# Shaping a minibinder against a Bacillaceae thioredoxin

The surface this binder covers is a loop bearing an arginine and a phenylalanine side by side, bordered by a short stretch of strand and two helical patches. It belongs to a thiol-disulfide isomerase/thioredoxin from Bacillaceae, and a 78-residue minibinder lays two helices across it.

Target sequence: MELKKVTLEEAKEGIEQKRLYFLYLYGTNCSVCHALLPQVEDVLKDFPQITREKLNVHEIPEAAGAFSVFTIPVLLLYVNGKESIREARFVNIESFRSSLNRIVTLLD

Starting binder: NPDNYSDEQYIEIYIFYLKARKAVKEAGSKAIDELEASGASSKKILKVYNFYQKKLNKVFKFYSKYQDKIEKVLAKLQ

Modelled complex:
Amino acid sequence: MELKKVTLEEAKEGIEQKRLYFLYLYGTNCSVCHALLPQVEDVLKDFPQITREKLNVHEIPEAAGAFSVFTIPVLLLYVNGKESIREARFVNIESFRSSLNRIVTLLD
Amino acid sequence: NPDNYSDEQYIEIYIFYLKARKAVKEAGSKAIDELEASGASSKKILKVYNFYQKKLNKVFKFYSKYQDKIEKVLAKLQ
């Protein structure tokens, strides 16, 4: 399941309109981003209710300021427009899965 | 036996986990930044990334033994 690449405006719309919205912030020629993304996609397969998108902060530099991005990749989950998960660069995949399970369980 | 710790002891374990997690992430990020600045290959960057990721996974494995109890203690503080 591949993440859709979006603009800053599309990401802001997703945050405002979706109950559960995941954003992967990455950059061009980022070896870590490339290696981590398949693992994130694999986790998200178990959560079809979460809208998942990605945004290239090298192509859209203003997004780094908008999302307080200091290093990449960054994983963001928004719940009803509020940032609920933020992980940067080094991500324990099992911890990320556990956090998603907890949030989804609490909403349903 | 982790089931017999006081609430204060669970908070101490949580603080230890947060500090260890931060230290591993900071050391790893510094190492990756230096490799990128020096023009290191993707292969070398990922080797170092995976080394620190394994350390982070060990820190989390330790924490996970206490996670349910810690989360209950933290909920009381809210």
């Amino acid at each position: 399941m591949e993440l859709k690449k979006v603009t800053l405006e599309e990401a802001k719309e997703g945050i405002e309109q979706k109950r559960l919205y995941f954003l992967y912030l990455y950059g061009t020629n980022c070896s870590v981003c490339h290696a981590l993304l398949p693992q994130v996609e694999d986790v998200l397969k178990d959560f079809p209710q979460i809208t998942r998108e990605k945004l290239n902060v090298h192509e859209i530099p203003e997004a780094a300021g908008a999302f307080s991005v200091f290093t990449i990749p960054v994983l963001l989950l928004y719940v009803n427009g509020k940032e609920s998960i933020r992980e940067a660069r080094f991500v324990n995949i099992e911890s990320f899965r556990s956090s998603l399970n907890r949030i989804v369980t609490l909403l349903d | 036996n982790p089931d017999n710790y006081s609430d204060e002891q669970y908070i101490e374990i949580y603080i230890f986990y947060l500090k260890a997690r931060k230290a591993v992430k900071e050391a790893g990020s510094k190492a990756i930044d230096e490799l990128e600045a020096s023009g290191a290959s993707s292969k070398k960057i990922l080797k170092v990334y995976n080394f620190y990721q394994k350390k982070l996974n060990k820190v989390f494995k330790f924490y996970s033994k206490y996670q349910d109890k810690i989360e209950k203690v933290l909920a009381k503080l809210q």

The binder's first helix faces target E87, R89 and F90. Its second runs from target S31, across the loop at R89 to N92, and on to R102.

Nothing here is measured: every structure and outcome is a computational prediction. Each mutant is built from, and compared with, the best design so far, called the working design, and its substitutions are kept only if predicted binding improves.

## I45L/Y52F

In the binder's second helix, I45 grazes target S31 and V32, while Y52 rests against target F90. What follows from moving one's branch point and removing the other's hydroxyl?

The mutant is expected to be a weaker binder. F52 still meets F90, but L45 only brushes S31. Binder L46 loses its contact with S31, and binder Y49 its hold on target R89. Neighbouring side chains seem disturbed, though this mutant alone cannot say by which substitution.

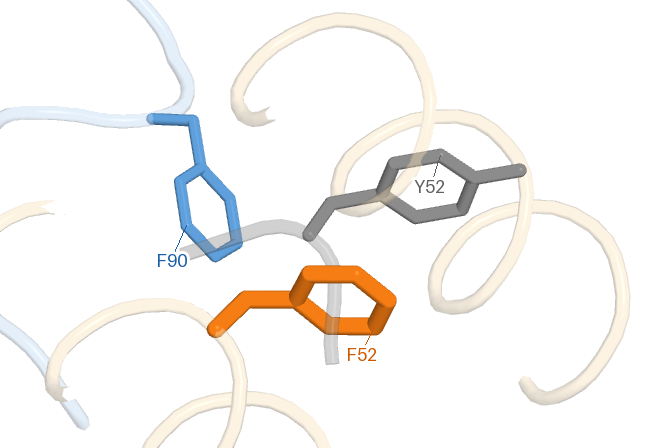
Y52F beside target F90, with the old side chain gray, the new one orange and target residues blue. These views use one predicted model apiece and draw its polar contacts as dashes; some don't hold up in repeat predictions, and the text doesn't count them.

## F60Y

Binder F60, in the second helix, lies against target N92, E94 and S95. Does adding a hydroxyl matter?

A stronger binder is expected, and F60Y enters the working design. The tyrosine touches the same residues, so the contacts do not explain the gain. Its hydroxyl may simply suit these polar surroundings.

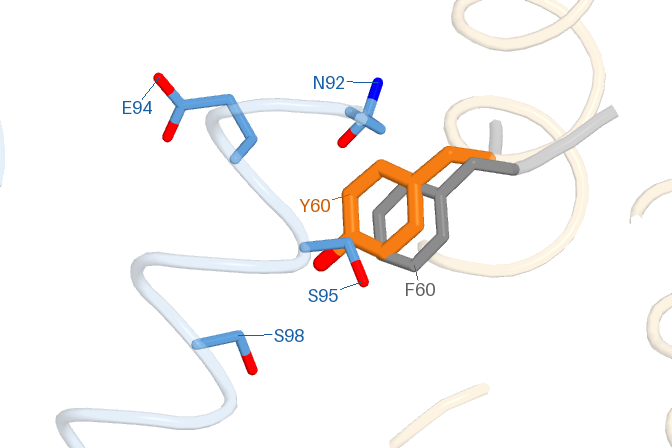
F60Y with target N92, E94, S95 and S98.

## E36S/L46I

On the binder's first helix, E36 forms a salt bridge with target R89, and on its second, L46 touches target S31. How do serine and isoleucine compare?

This pair is expected to make a weaker binder. I46 keeps the S31 contact, but S36 has no steady partner, and binder S29 loses its backbone hydrogen bond to R89. The missing charge pair is a plausible cause, although it is not tested alone.

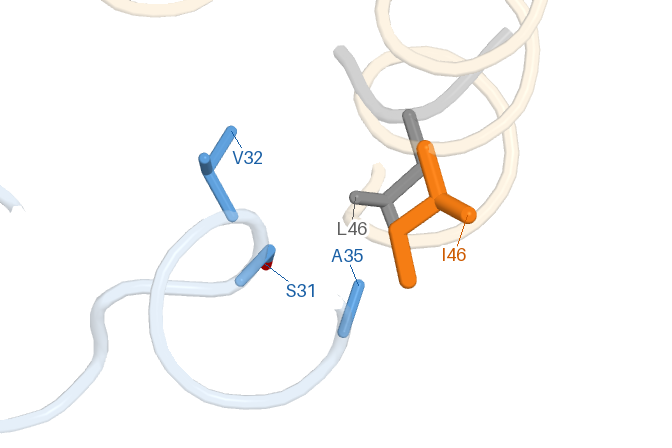
L46I with target S31, V32 and A35.

## R21K/D33A/E36L

Along the first helix, binder R21 pairs with target E87, and binder D33 and E36 with target R89. What if the positive charge stays while both acids turn hydrophobic?

The prediction is a much weaker binder. None of the new side chains holds a target contact. Binder S29 and I32 also let go of R89, and binder S42 loses its hydrogen bond to target S31. Stripping the arginine of its countercharges probably contributes, as may lysine's shorter reach.

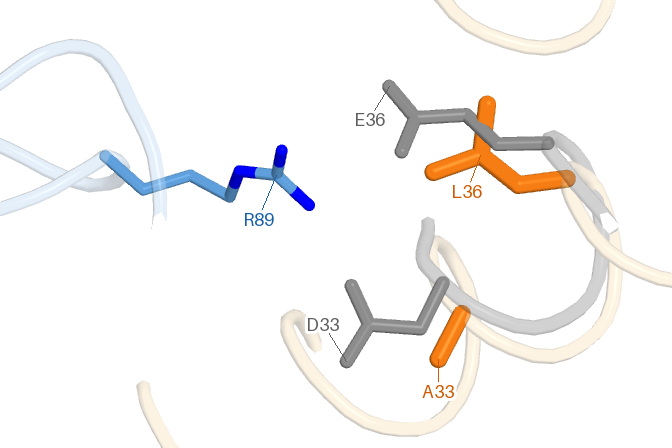
E36L and D33A with target R89.

## D33Y

Can an aromatic ring stand in for binder D33 and its salt bridge to target R89?

With this single substitution, the design is expected to be a far weaker binder. Y33 finds no lasting contact, binder S29 and Y49 lose their hydrogen bonds to R89, and binder I32 no longer leans on it. The aspartate seems to hold the arginine where other residues can reach it.

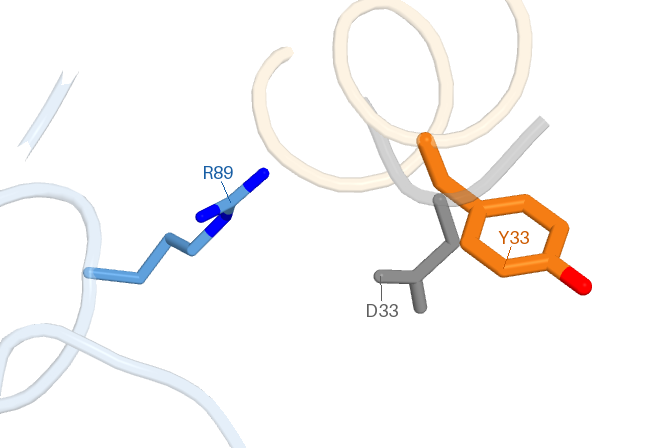
D33Y with target R89.

## S29E/Y49V

Binder S29 makes a backbone hydrogen bond to target R89. Binder Y49 nestles among target V32, R89 and F90 and bonds to the R89 backbone. What comes of enlarging the first and shrinking the second?

A much weaker binder is expected, and the mutant cannot be placed reliably on the target. There are no trustworthy new contacts to read. Valine lacks tyrosine's reach and hydroxyl, which may matter, but the glutamate could share the blame.

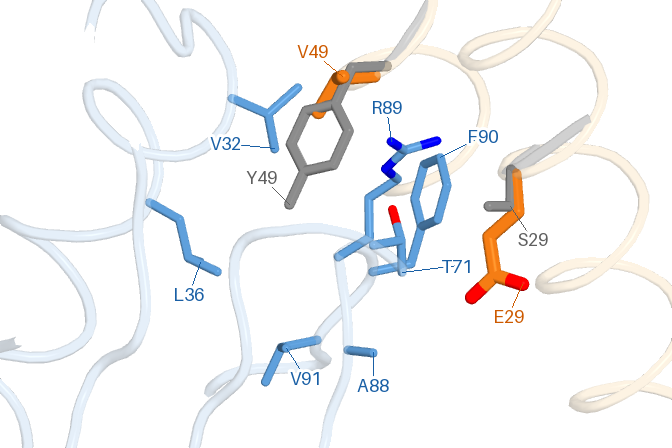
Y49V and S29E laid onto the earlier design's pose, with target residues including V32, R89 and F90.

## Y49Q/Y60F

Binder Y49 spans target V32, R89 and F90, and binder Y60 covers target N92, E94 and S95. How does the design fare with glutamine at the first site and phenylalanine restored at the second?

It is expected to be a far weaker binder. Q49 touches V32 and F90 but gives up R89, and F60 loses N92. Undoing the earlier gain probably costs something, and glutamine seems unable to reproduce the ring's fit against the arginine.

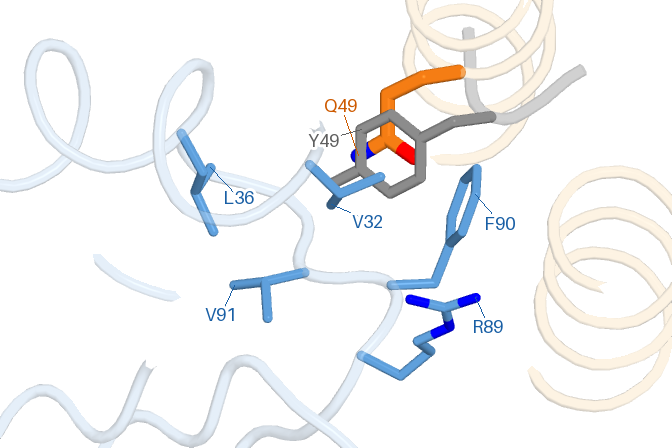
Y49Q with target V32, L36, R89, F90 and V91.

## K25V

From the first helix, binder K25 pairs with target E87, lies along target F90 and bonds to that residue's backbone. What does a compact hydrophobic side chain do here?

Valine is predicted to give a weaker binder. It only skims F90, and binder S29 and Y49 lose contacts with target R89. Lysine likely suits the site because it offers both a long hydrocarbon stem and a charged tip.

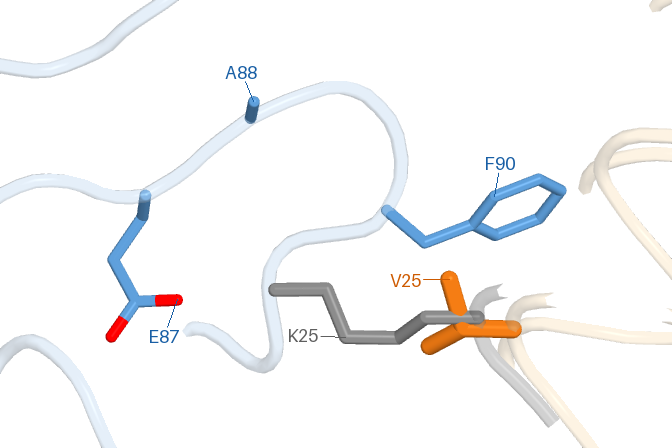
K25V with target E87, A88 and F90.

## D33E/S42R/Q67M

Binder D33 pairs with target R89. In the second helix, S42 hydrogen-bonds to target S31, and Q67 lightly touches target S98 and R102. What happens with a longer acid, an arginine and a methionine?

The result is expected to be a much weaker binder, with no dependable bound arrangement. Arginine may crowd the S31 edge, or glutamate may misplace the charge beside R89, but the effects cannot be separated.

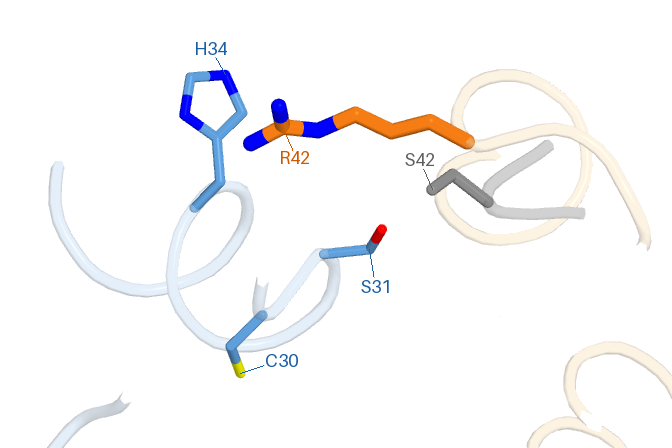
S42R with target C30, S31 and H34.

## Q53S/Q67S

Binder Q53 reaches from the second helix to hydrogen-bond with the backbone of target V91, while binder Q67 grazes target S98 and R102. What if both shorten to serine?

The expectation is a weaker binder. S53 merely brushes target F90, S67 has no steady contact, and binder S29 and Y49 loosen from target R89. Serine is probably too short to reach the V91 backbone, though neither change is isolated.

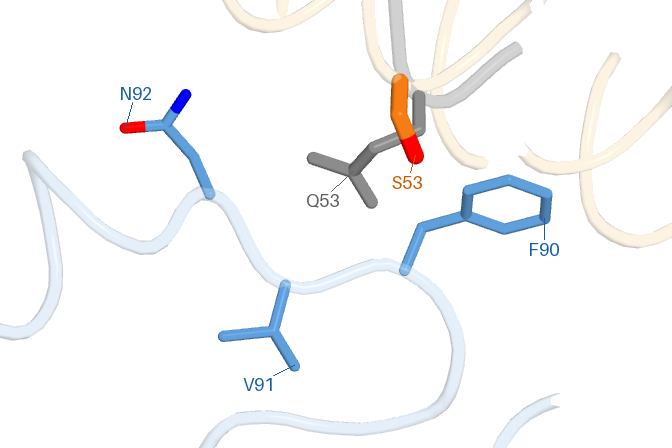
Q53S with target F90, V91 and N92.

## S42A

How much rides on the hydroxyl of binder S42, which hydrogen-bonds to target S31?

Without it, the design is expected to be a weaker binder. A42 scarcely reaches S31, and contacts with target R89 thin out, despite new packing against target F90 and R102. A small polar residue in firm contact with S31 may help seat this end of the helix.

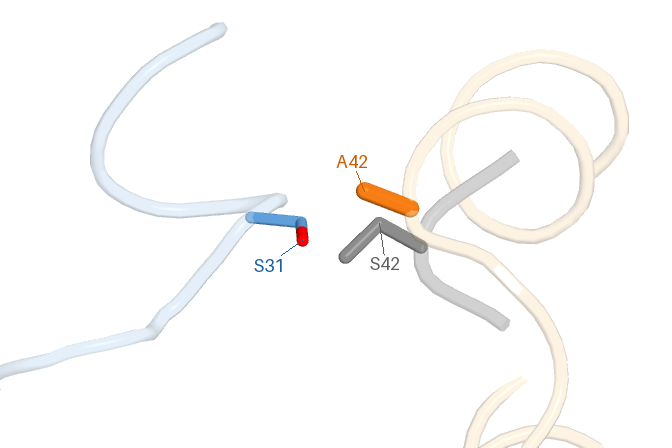
S42A with target S31.

## S29D/N57D

Binder S29 has its backbone hydrogen bond to target R89, and binder N57, in the second helix, bonds to target N92. What does aspartate bring to each site?

This mutant is expected to be a stronger binder, and both substitutions join F60Y in the working design. D29 keeps the hydrogen bond, adds a salt bridge to R89 and touches target F90, while D57 bonds to N92 as before. The new contacts point toward position 29.

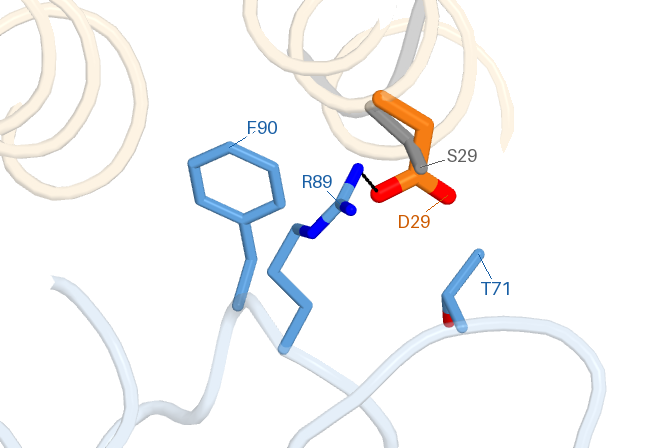
S29D with target T71, R89 and F90.

## Y49E

Binder Y49 sits against target V32, R89 and F90 and bonds to the arginine's backbone. Would another acid near R89 serve here?

A far weaker binder is predicted, with no reliable placement on the target. This time position 49 changes alone. Together with the valine and glutamine mutants, it suggests that the site needs tyrosine's broad ring and perhaps its hydroxyl.

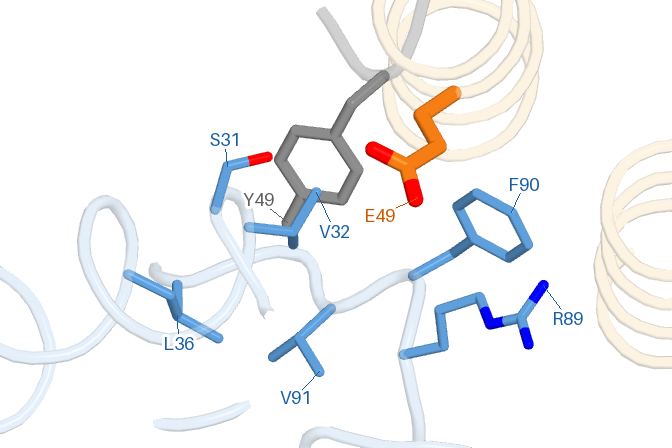
Y49E with target residues including V32, R89 and F90.

## D57N

Binder D57 hydrogen-bonds to target N92. What happens when it returns to asparagine?

Predicted binding is essentially unchanged, so the working design keeps D57. Asparagine makes the same bond, which implies that the charge matters little here and that S29D supplies the earlier gain.

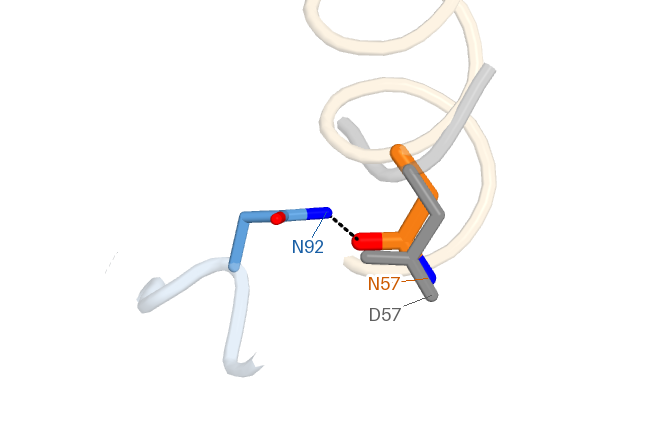
D57N with target N92.

## I13L/D29E/Y60Q

In the binder, I13 of the first helix has no steady target partner, D29 engages target R89 and F90, and Y60 covers target N92, E94 and S95. How do leucine, glutamate and glutamine perform in their places?

Together they are expected to make a much weaker binder. E29 touches R89 and F90 without the salt bridge or hydrogen bond, and Q60 only grazes S95. Binder K25 gains a bond to the backbone of target A88 but loses its pairing with target E87. Glutamate may be too long for position 29, and losing the ring at 60 may add to the cost.

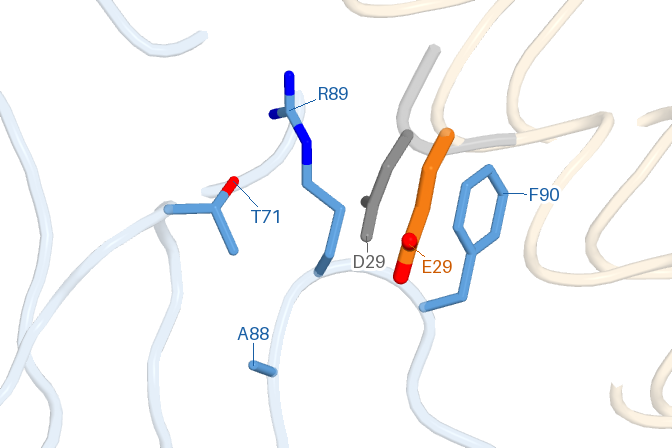
D29E with target T71, A88, R89 and F90.

## Y52F

Binder Y52 rests against target F90. What does removing its hydroxyl do when nothing else changes?

The mutant is expected to bind about equally well, and Y52 stays. F52 keeps the F90 contact, which binder I32 now shares, so the ring appears sufficient. That casts suspicion on I45L in the first mutant, although the surrounding design differs.

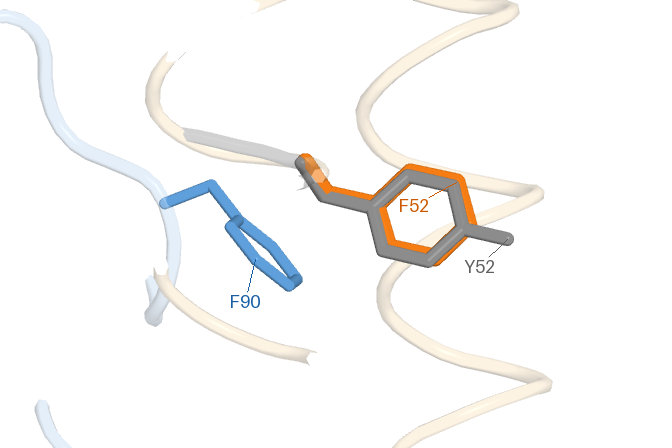
Y52F with target F90.

## S42D/K61D

Binder S42 bonds to target S31, while K61, further along the second helix, makes no lasting target contact. What if both become aspartate?

Neither a stronger nor a weaker binder is expected, and the pair is not kept. D42 lies against S31 without the hydrogen bond, and binder Q67 gains a bond to target S98. Unless the changes offset each other, close contact with S31 may count for more than that particular bond.

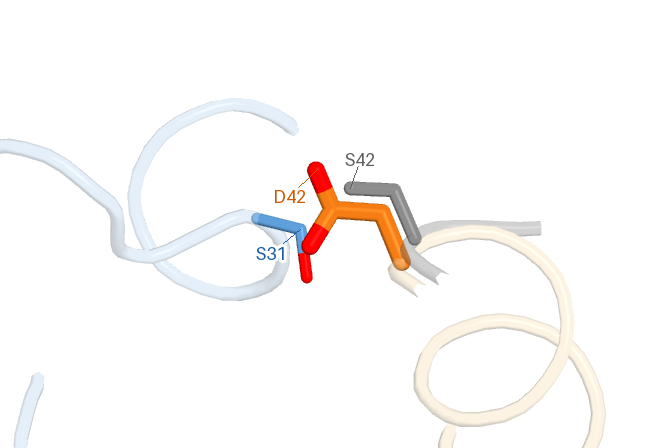
S42D with target S31.

## I11L/A20S/Q67E

Binder I11 and A20, in the first helix, have no steady target contacts, and binder Q67 just reaches target S98 and R102. What follows from leucine, serine and glutamate here?

The mutant is expected to be a stronger binder and becomes the working design. E67 hydrogen-bonds to S98 and forms a salt bridge with R102, while binder E71 settles against R102 and binder I32 against target F90. L11 and S20 still have no steady partners, so the new charge pair is the likeliest explanation, though it is not tested alone.

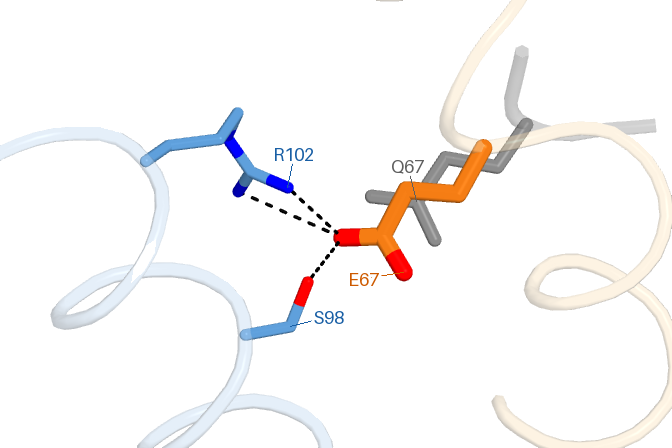
Q67E with target S98 and R102.

## I11L/A20S/S29D/N57D/F60Y/Q67E

The best design overall carries these six substitutions. It is expected to be a much stronger binder than the starting design, and its interface is modelled with confidence.

Final binder: NPDNYSDEQYLEIYIFYLKSRKAVKEAGDKAIDELEASGASSKKILKVYNFYQKKLDKVYKFYSKYEDKIEKVLAKLQ

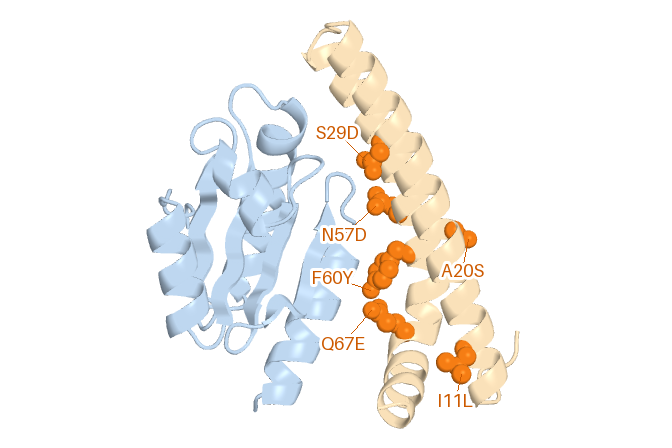
The final complex, with the target pale blue, the binder pale orange and side chains that differ from the start as orange spheres.

## What this target wants from a binder

The predictions favor a binder organized around target R89 and F90. Binder D29, D33 and E36 surround the arginine with negative charge, while binder Y49 lies against both target residues and bonds to the loop's backbone. Binder I32, L56 and an aromatic ring at 52, either tyrosine or phenylalanine, give F90 a hydrophobic setting.

Around that centre, they favor lysine at binder position 25 for target E87 and F90, glutamine at 53 for the target V91 backbone, and tyrosine at 60 over target N92, E94 and S95. Binder position 57 accepts asparagine or aspartate, position 42 appears to suit a small polar residue, and glutamate at 67 probably helps by joining binder E71 at target R102.

The predictions disfavor removing the acids around target R89, replacing binder Y49, or shortening side chains that reach the loop's backbone. Glutamate at binder positions 29 or 33 and arginine at 42 are also suspect, though each appears only alongside other substitutions. A complementary charge seems to help only when the side chain's length and shape fit the site as well.